Walking a nanobody toward a better predicted fit on adenine phosphoribosyltransferase

The target is adenine phosphoribosyltransferase from Actinomycetes, possibly one domain of it, and the binder is a nanobody. Residues are numbered sequentially along each chain as shown.

Target sequence: MSRSPARAPDDVRAELRSTFQWMTAGNERHGYADVTRWWRSPELLPRLGPALASLFAEERPTVVLGIASRGCLLGPLVAAHLGLGFVEVRKNRGPSTDNDAWLQTRTPPDYHDKQLDLGIRRDLVGSADRVLLVDDWVATGGQALGARALVEQADATWLGLAVLVDGLTEPAVRRRLGVRSLLHIREL

Starting nanobody: QVQLQESGGGLVQAGGSLRLSCAASGSIGTILIMGWYRQAPGKEREFVAAINLGGNTFYADSVKGRFTISRDNAKNTVYLQMNSLKPEDTAVYYCAVKLGPSDDDDYWGQGTQVTVSS

The predicted pose of the binder on its target:
Amino acid sequence: MSRSPARAPDDVRAELRSTFQWMTAGNERHGYADVTRWWRSPELLPRLGPALASLFAEERPTVVLGIASRGCLLGPLVAAHLGLGFVEVRKNRGPSTDNDAWLQTRTPPDYHDKQLDLGIRRDLVGSADRVLLVDDWVATGGQALGARALVEQADATWLGLAVLVDGLTEPAVRRRLGVRSLLHIREL
Amino acid sequence: QVQLQESGGGLVQAGGSLRLSCAASGSIGTILIMGWYRQAPGKEREFVAAINLGGNTFYADSVKGRFTISRDNAKNTVYLQMNSLKPEDTAVYYCAVKLGPSDDDDYWGQGTQVTVSS
Repeated sequence: MSRSPARAPDDVRAELRSTFQWMTAGNERHGYADVTRWWRSPELLPRLGPALASLFAEERPTVVLGIASRGCLLGPLVAAHLGLGFVEVRKNRGPSTDNDAWLQTRTPPDYHDKQLDLGIRRDLVGSADRVLLVDDWVATGGQALGARALVEQADATWLGLAVLVDGLTEPAVRRRLGVRSLLHIREL
Repeated sequence: QVQLQESGGGLVQAGGSLRLSCAASGSIGTILIMGWYRQAPGKEREFVAAINLGGNTFYADSVKGRFTISRDNAKNTVYLQMNSLKPEDTAVYYCAVKLGPSDDDDYWGQGTQVTVSS
């Protein structure tokens, strides 16, 4: 049975909605989502780590992972709140002279053939770890599925994915990733 | 794989109307923003119109009052009603969708030609 995630305080959820902007007038990205106020707000930013952490507090994670770039913004905030370390999932690491030091995988293709190489340092995640992935938004879930594959290569335990916004439409992907969120996309 | 299928382009006389459609298919999640861009020969691609998940609409100044964007969320389809067409509207029109705030979440159609004769 999937446990209902702990609800963030109503003021955190309300502030995320109120500072989310659908457009930037005069910008080449007219009508695009603008989430930059989430990070710029000194009232909101310090509360994001605790709010995301609360989604998995009962699961007792040992390490937090985050995918570059915004997972690397939010992940350390969650890790610091929980008293844990943080591990970056790097994109497009590519071949290097120390490939033996990296666990690597490639995300499934989507249209435009957007495949990404993902990697973590081999020594930073091991079989005793219980891993929480953190990001701002999950859309298709492809990058997060890639991160799960890395965790499985490390023989570690995947606990789930904590995000600010869940945009998934497929329940099977949500279940496979163990997604918990502060908001569903339709609440924006 | 996810596909964007554009339709409704063609040749029309100035003052006429066309309706463009773009359907997104496949497992793509909830589409945050749907929109239209256009590119005339020798010019840069420019924004035309967009509509967000909540139904708010945005238009370039050059088309405001003449073009209307709408979406059908059940069909993942965006429409562009183009009225009072001018020769300056001649371009390839591209459907675009955005699944989230990251640049990695942007997807484009192959384009459909709109030609407005004087």

Nothing here was measured: the structures are computed, and each change in binding reflects the score a structure prediction model gave that variant's interface.

The first step combined two mutations in CDR1 of the nanobody, T30->W and L32->V. The double mutant came out level with the starting design by the score, so the start remained the current lead. Before the change, T30 paired backbone to backbone with the target's G167, its side chain hydrogen-bonded to the backbone of that same glycine, and it rested against I185. W30 kept the backbone pairing, gave up the side-chain hydrogen bond, and spread over G167, T169, I185 and R186. L32 had touched the target's W22, A33, W137 and I185, whereas the smaller V32 reached only W22. A plausible reading is that the surface gained at 30 offset the surface lost at 32.

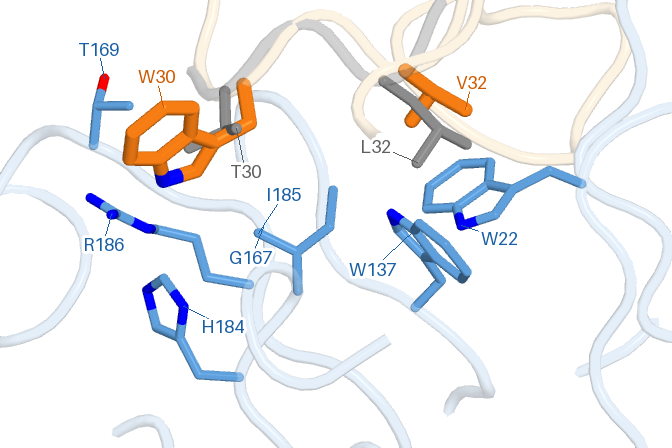
Close-up of T30->W and L32->V, with the old side chains gray, the new ones orange and the target's residues blue, among them W22, W137, G167, I185 and R186. These views use one predicted model apiece and draw its polar contacts as dashes; the text follows the consensus of the predictions, so the two can differ.

The next step changed G29->R in CDR1 and Y107->L in CDR3. This pair was inferior by the score, and the current lead stayed as it was. G29 had only grazed the target's A139, G167 and T169, while Y107 had lain against K114. In the new model neither R29 nor L107 had a side chain placed with any confidence, so the contact with K114 could no longer be counted on. Leucine lacks the aromatic ring that tyrosine can lay against a lysine, which may have contributed, but the two mutations cannot be separated here.

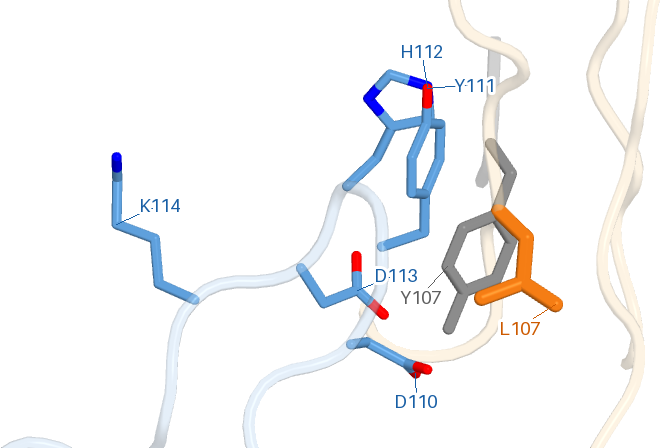
Close-up of Y107->L, with the target's D110, Y111, H112, D113 and K114.

A single mutation followed in CDR2, G54->N. By the score it was superior, and the variant carrying N54 became the current lead. G54 had made no lasting contact with the target. N54 lightly touched W22 and L188, two residues in the target's loops. Because nothing else was changed, the predicted gain belongs to this mutation. The likely reason is simple: glycine has no side chain to offer, and asparagine supplies a small polar one at the edge of a large aromatic residue. The contact is slight, though, so it may not be the whole explanation.

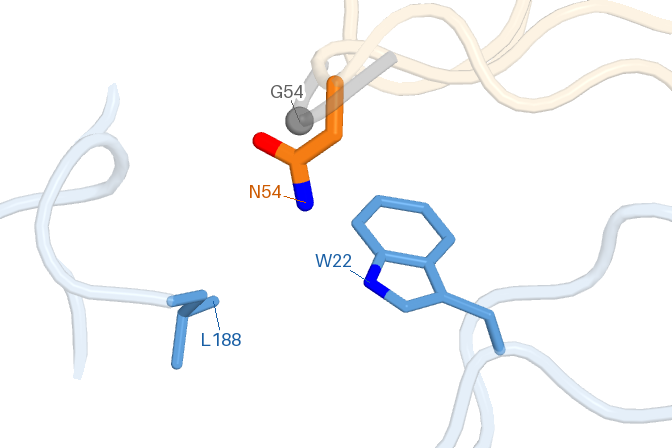
Close-up of G54->N, with the target's W22 and L188.

Two CDR3 residues changed together in the following step, L99->E and D104->Y. The result was inferior by the score, and the N54 design was kept. L99 had rested against the target's A139 and made a hydrogen bond from its backbone to W137; E99 only skimmed W137, A139 and T140. D104 had formed a salt bridge with K91, a backbone hydrogen bond to K114 and a hydrogen bond to Q143. Y104 replaced all of these with contact against W137 and a side-chain hydrogen bond to that residue's backbone. Nearby, the binder's S102 paired with A33 and its D103 formed a salt bridge with R70, yet the prediction still fell. Losing the negative charge opposite K91 is a reasonable suspect, as is placing a charge where leucine had been, and this step cannot choose between them.

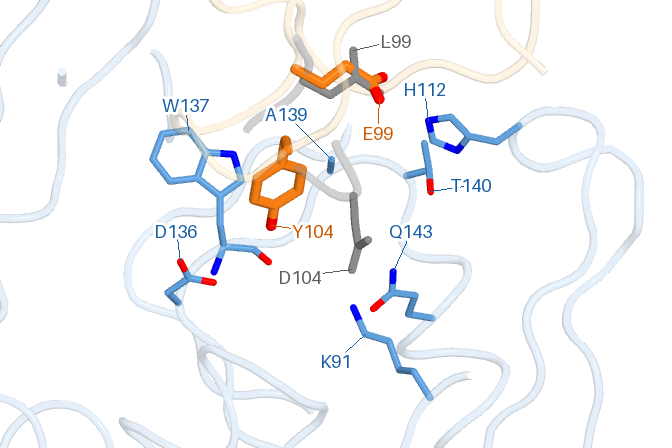
Close-up of L99->E and D104->Y, with the target's K91, W137, A139, T140 and Q143.

Next came G29->S in CDR1 together with N52->M in CDR2. The combination was superior by the score and became the current lead, now carrying S29, M52 and N54. S29 settled against the target's A139, which G29 had only brushed. Both N52 and M52 lay against W22, but methionine brings a longer, nonpolar side chain, which generally suits an aromatic surface better than asparagine does. N54 now sat more firmly on W22 as well, and the binder's F47 reached the target's R29. Against that, the binder's S27 lost its hydrogen bond to E170 and I33 lost its contact with W22. The gain belongs to the pair, since neither mutation was tried alone.

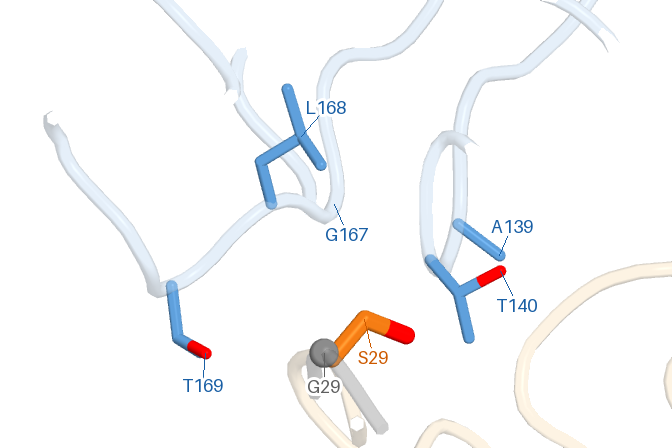
Close-up of G29->S, with the target's A139, T140, G167, L168 and T169.

The following step paired I33->V in CDR1 with P101->W in CDR3. It was far inferior by the score, so the current lead did not change. P101 had fitted against the target's V35 and W137. W101 touched many more residues, F20, A33, V35, W38, D136, W137 and V165, and hydrogen-bonded to D136. V33, meanwhile, moved from Y32 to G31. The whole binder shifted, and L32 lost W137 while D104 lost both its salt bridge with K91 and its hydrogen bond to Q143. Perhaps the bulk of tryptophan could be accommodated only by disturbing contacts elsewhere. A longer list of contacts at one position did not mean a better predicted interface.

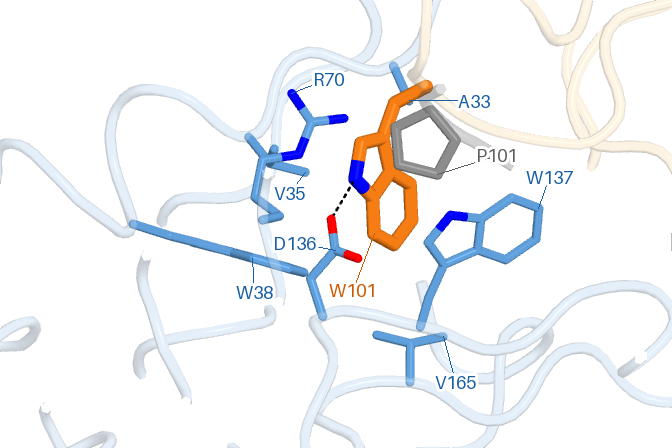
Close-up of P101->W, with the target's A33, V35, W38, R70, D136, W137 and V165.

F58->Y, a single mutation in CDR2, was tried next. The score put it even with the current lead, which therefore stayed in place. F58 had only skimmed the target's W22, while Y58 lay against M23, and the binder's L53 picked up contact with W22. Tyrosine keeps the aromatic ring of phenylalanine and adds a hydroxyl, so a small effect at a lightly used position is unsurprising.

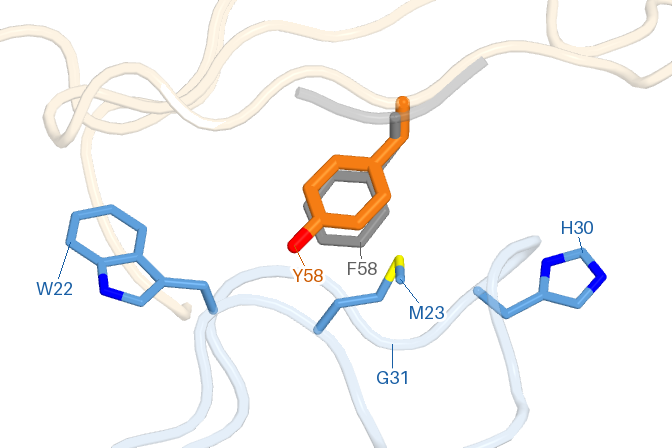
Close-up of F58->Y, with the target's W22, M23, H30 and G31.

Another double change followed, S29->D in CDR1 and G100->A in CDR3. The pair was far inferior by the score, and S29 and G100 were retained. S29 had been resting against the target's A139; D29 left it and came only lightly near R186. At the other site, A100 made firmer contact with W137 than G100 had. T30 lost its backbone pairing with G167, and D104 lost its hydrogen bond to Q143. Aspartate's charge may be a poor replacement for a small neutral side chain beside an alanine, but G100->A could equally share the blame.

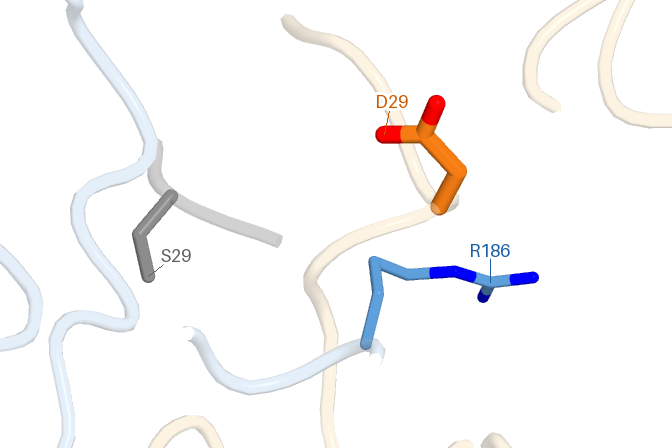
Close-up of S29->D, with the old binder laid onto the new pose and the target's R186.

K98->R, at the start of CDR3, was then tested alone. It was level with the current lead by the score and was not carried forward. K98 had no lasting contact with the target, whereas R98 hydrogen-bonded to the backbone of G31 and lay against Y32. Both side chains are positively charged, so the character of the position was preserved. The new contacts look favorable, yet by themselves they brought no predicted gain.

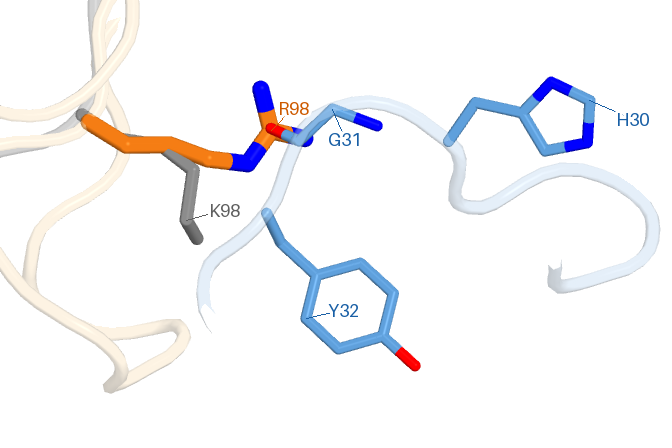
Close-up of K98->R, with the target's H30, G31 and Y32.

The next mutation, S27->H in CDR1, also stood alone. There was nothing to separate it from the current lead by the score, and S27 was kept. S27 had only grazed the target's T140. H27 turned to D110 and Y111, while the binder's F47 lost its contact with the target's R29. The new contacts and the lost one may roughly have balanced.

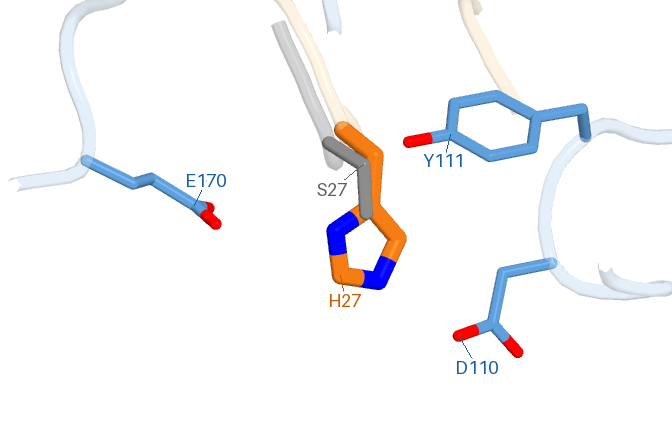
Close-up of S27->H, with the target's D110, Y111 and E170.

I33->V now appeared without a partner. It matched the current lead by the score, which left I33 in place. I33 had rested against the target's Y32, and V33 touched G31 and Y32 only lightly. Valine is a slightly smaller nonpolar side chain, so the exchange is a mild one. The result also sheds light on the earlier pairing with P101->W: since I33->V alone cost nothing, the large predicted loss there most likely came from W101, or from the two acting together.

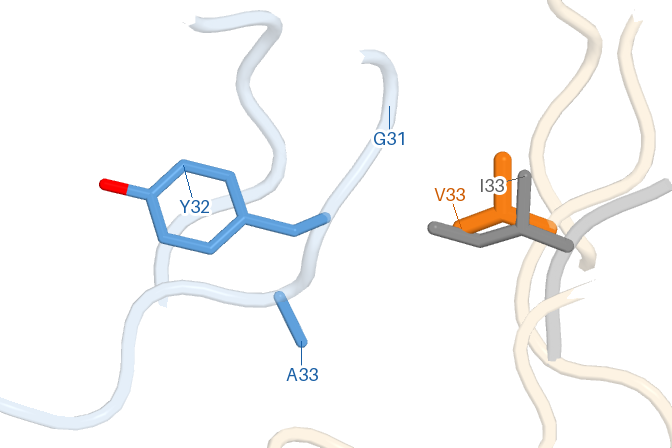
Close-up of I33->V, with the target's G31, Y32 and A33.

The step after that joined I28->S in CDR1 with Y107->I in CDR3. It proved inferior by the score, and the current lead stood. S28 kept the backbone hydrogen bond that I28 made to the target's T169, gained a further backbone pairing there, and lay against E170. The neighboring S29 gained hydrogen bonds to the backbones of A139 and G167. At the other end, Y107 had been against D110, and I107 moved to Y111. D104 lost Q143, and D106 lost its backbone hydrogen bond to K114. The added hydrogen bonds around CDR1 evidently did not make up for the rest, and the contacts do not show which mutation was responsible.

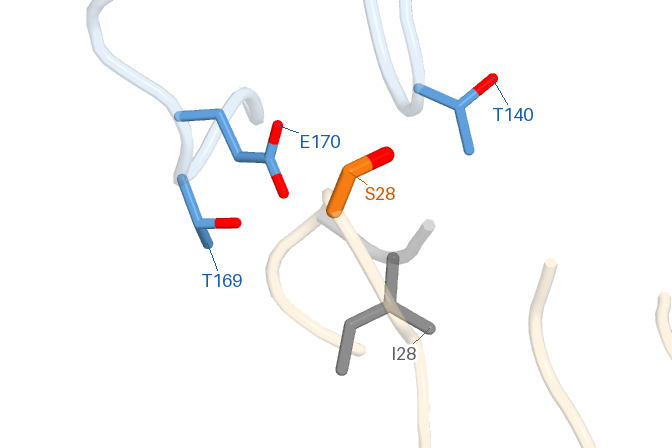
Close-up of I28->S, with the target's T140, T169 and E170.

L32->W in CDR1 was combined with Y59->R at the end of CDR2. This variant was inferior by the score and was set aside. L32 had nestled among the target's W22, A33, W137 and I185. W32 kept A33 and I185, added F20 and L188, and hydrogen-bonded to the backbone of L188, but lost both tryptophans. Position 59 had no lasting contact before or after. The binder shifted, and M52 and N54 both came away from W22, though F47 and A50 moved onto it. The larger side chain may simply not fit where leucine did, though Y59->R was never tested separately.

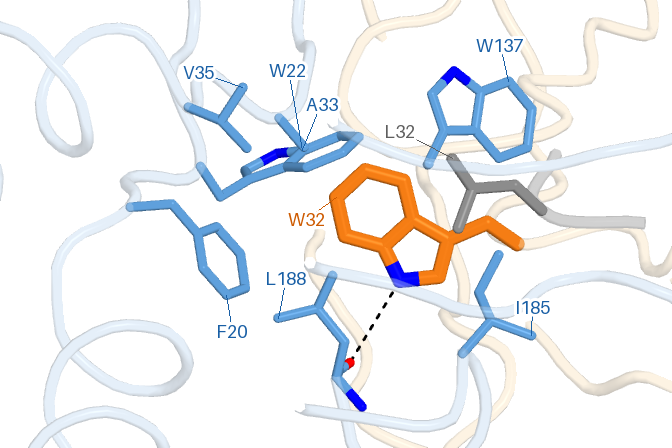
Close-up of L32->W, with the target's F20, W22, A33, W137, I185 and L188.

K98->R then returned, this time with D106->L, also in CDR3. Together they were superior by the score, and the current lead now carried S29, M52, N54, R98 and L106. R98 made the same contacts as before, with the backbone of G31 and with Y32. L106 kept the backbone hydrogen bond to K114 that D106 had made. P101 also gained contact with R70, while L32 lost A33 and F47 lost the target's R29. As K98->R alone had made no difference, the predicted gain must depend on D106->L, acting alone or together with R98. The contacts do not explain why leucine was preferred.

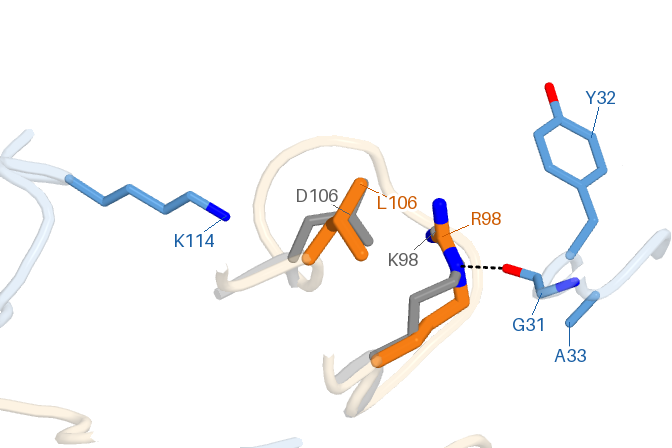
Close-up of K98->R and D106->L, with the target's G31, Y32, A33 and K114.

A further CDR3 pair was G100->H with D104->Y. It was far inferior by the score, leaving the current lead unchanged. H100 lay against the target's W137, which G100 had only grazed. Y104 rested on Y32, and the links from D104 to K91, K114 and Q143 were gone. The binder shifted, Q1 lost its backbone pairing with P109, and L99 lost its backbone hydrogen bond to W137. Loss of the charge facing K91 again offers a sensible partial reason, but the histidine may have done as much harm.

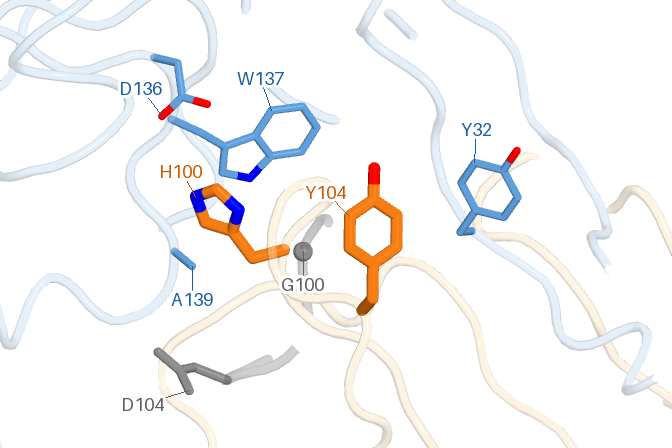
Close-up of G100->H and D104->Y, with the old binder laid onto the new pose and the target's Y32, D136, W137 and A139.

With that, the overall best was the design carrying G29->S, N52->M, G54->N, K98->R and D106->L. It was far superior to the starting nanobody by the score, although its modelled interface is only moderately confident.

Final nanobody: QVQLQESGGGLVQAGGSLRLSCAASGSISTILIMGWYRQAPGKEREFVAAIMLNGNTFYADSVKGRFTISRDNAKNTVYLQMNSLKPEDTAVYYCAVRLGPSDDDLYWGQGTQVTVSS

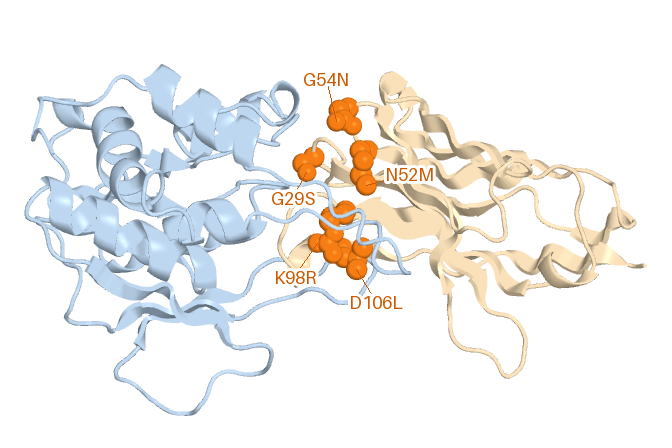
The whole final complex, with the target pale blue, the binder pale orange, and the side chains that differ from the start shown as orange spheres.

What does this target want from a binder? The predictions favor a CDR1 that keeps its backbone bonded to G167 and T169, with a small neutral residue at 29: serine was in an improved pair, while arginine and aspartate were each in pairs that did worse. Position 32 favors a medium-sized nonpolar side chain among W22, W137 and I185; valine was tolerated alongside T30->W, and tryptophan appeared only in a weaker pair. Position 33 accepts either isoleucine or valine. In CDR2, the target's W22 favors methionine at 52, with the caveat that it arrived alongside S29, and asparagine at 54, which earned its gain alone.

In CDR3, aspartate at 104 looks worth protecting for its salt bridge with K91, since both variants with tyrosine there did worse, though each had a partner mutation. Leucine at 106 is favored, at least with arginine at 98. Proline at 101 should not give way to tryptophan. Glycine at 100 and tyrosine at 107 are best left alone until their replacements are tested singly. Above all, the predictions favor preserving the binder's overall pose: bulky side chains that added contacts locally often came with losses elsewhere.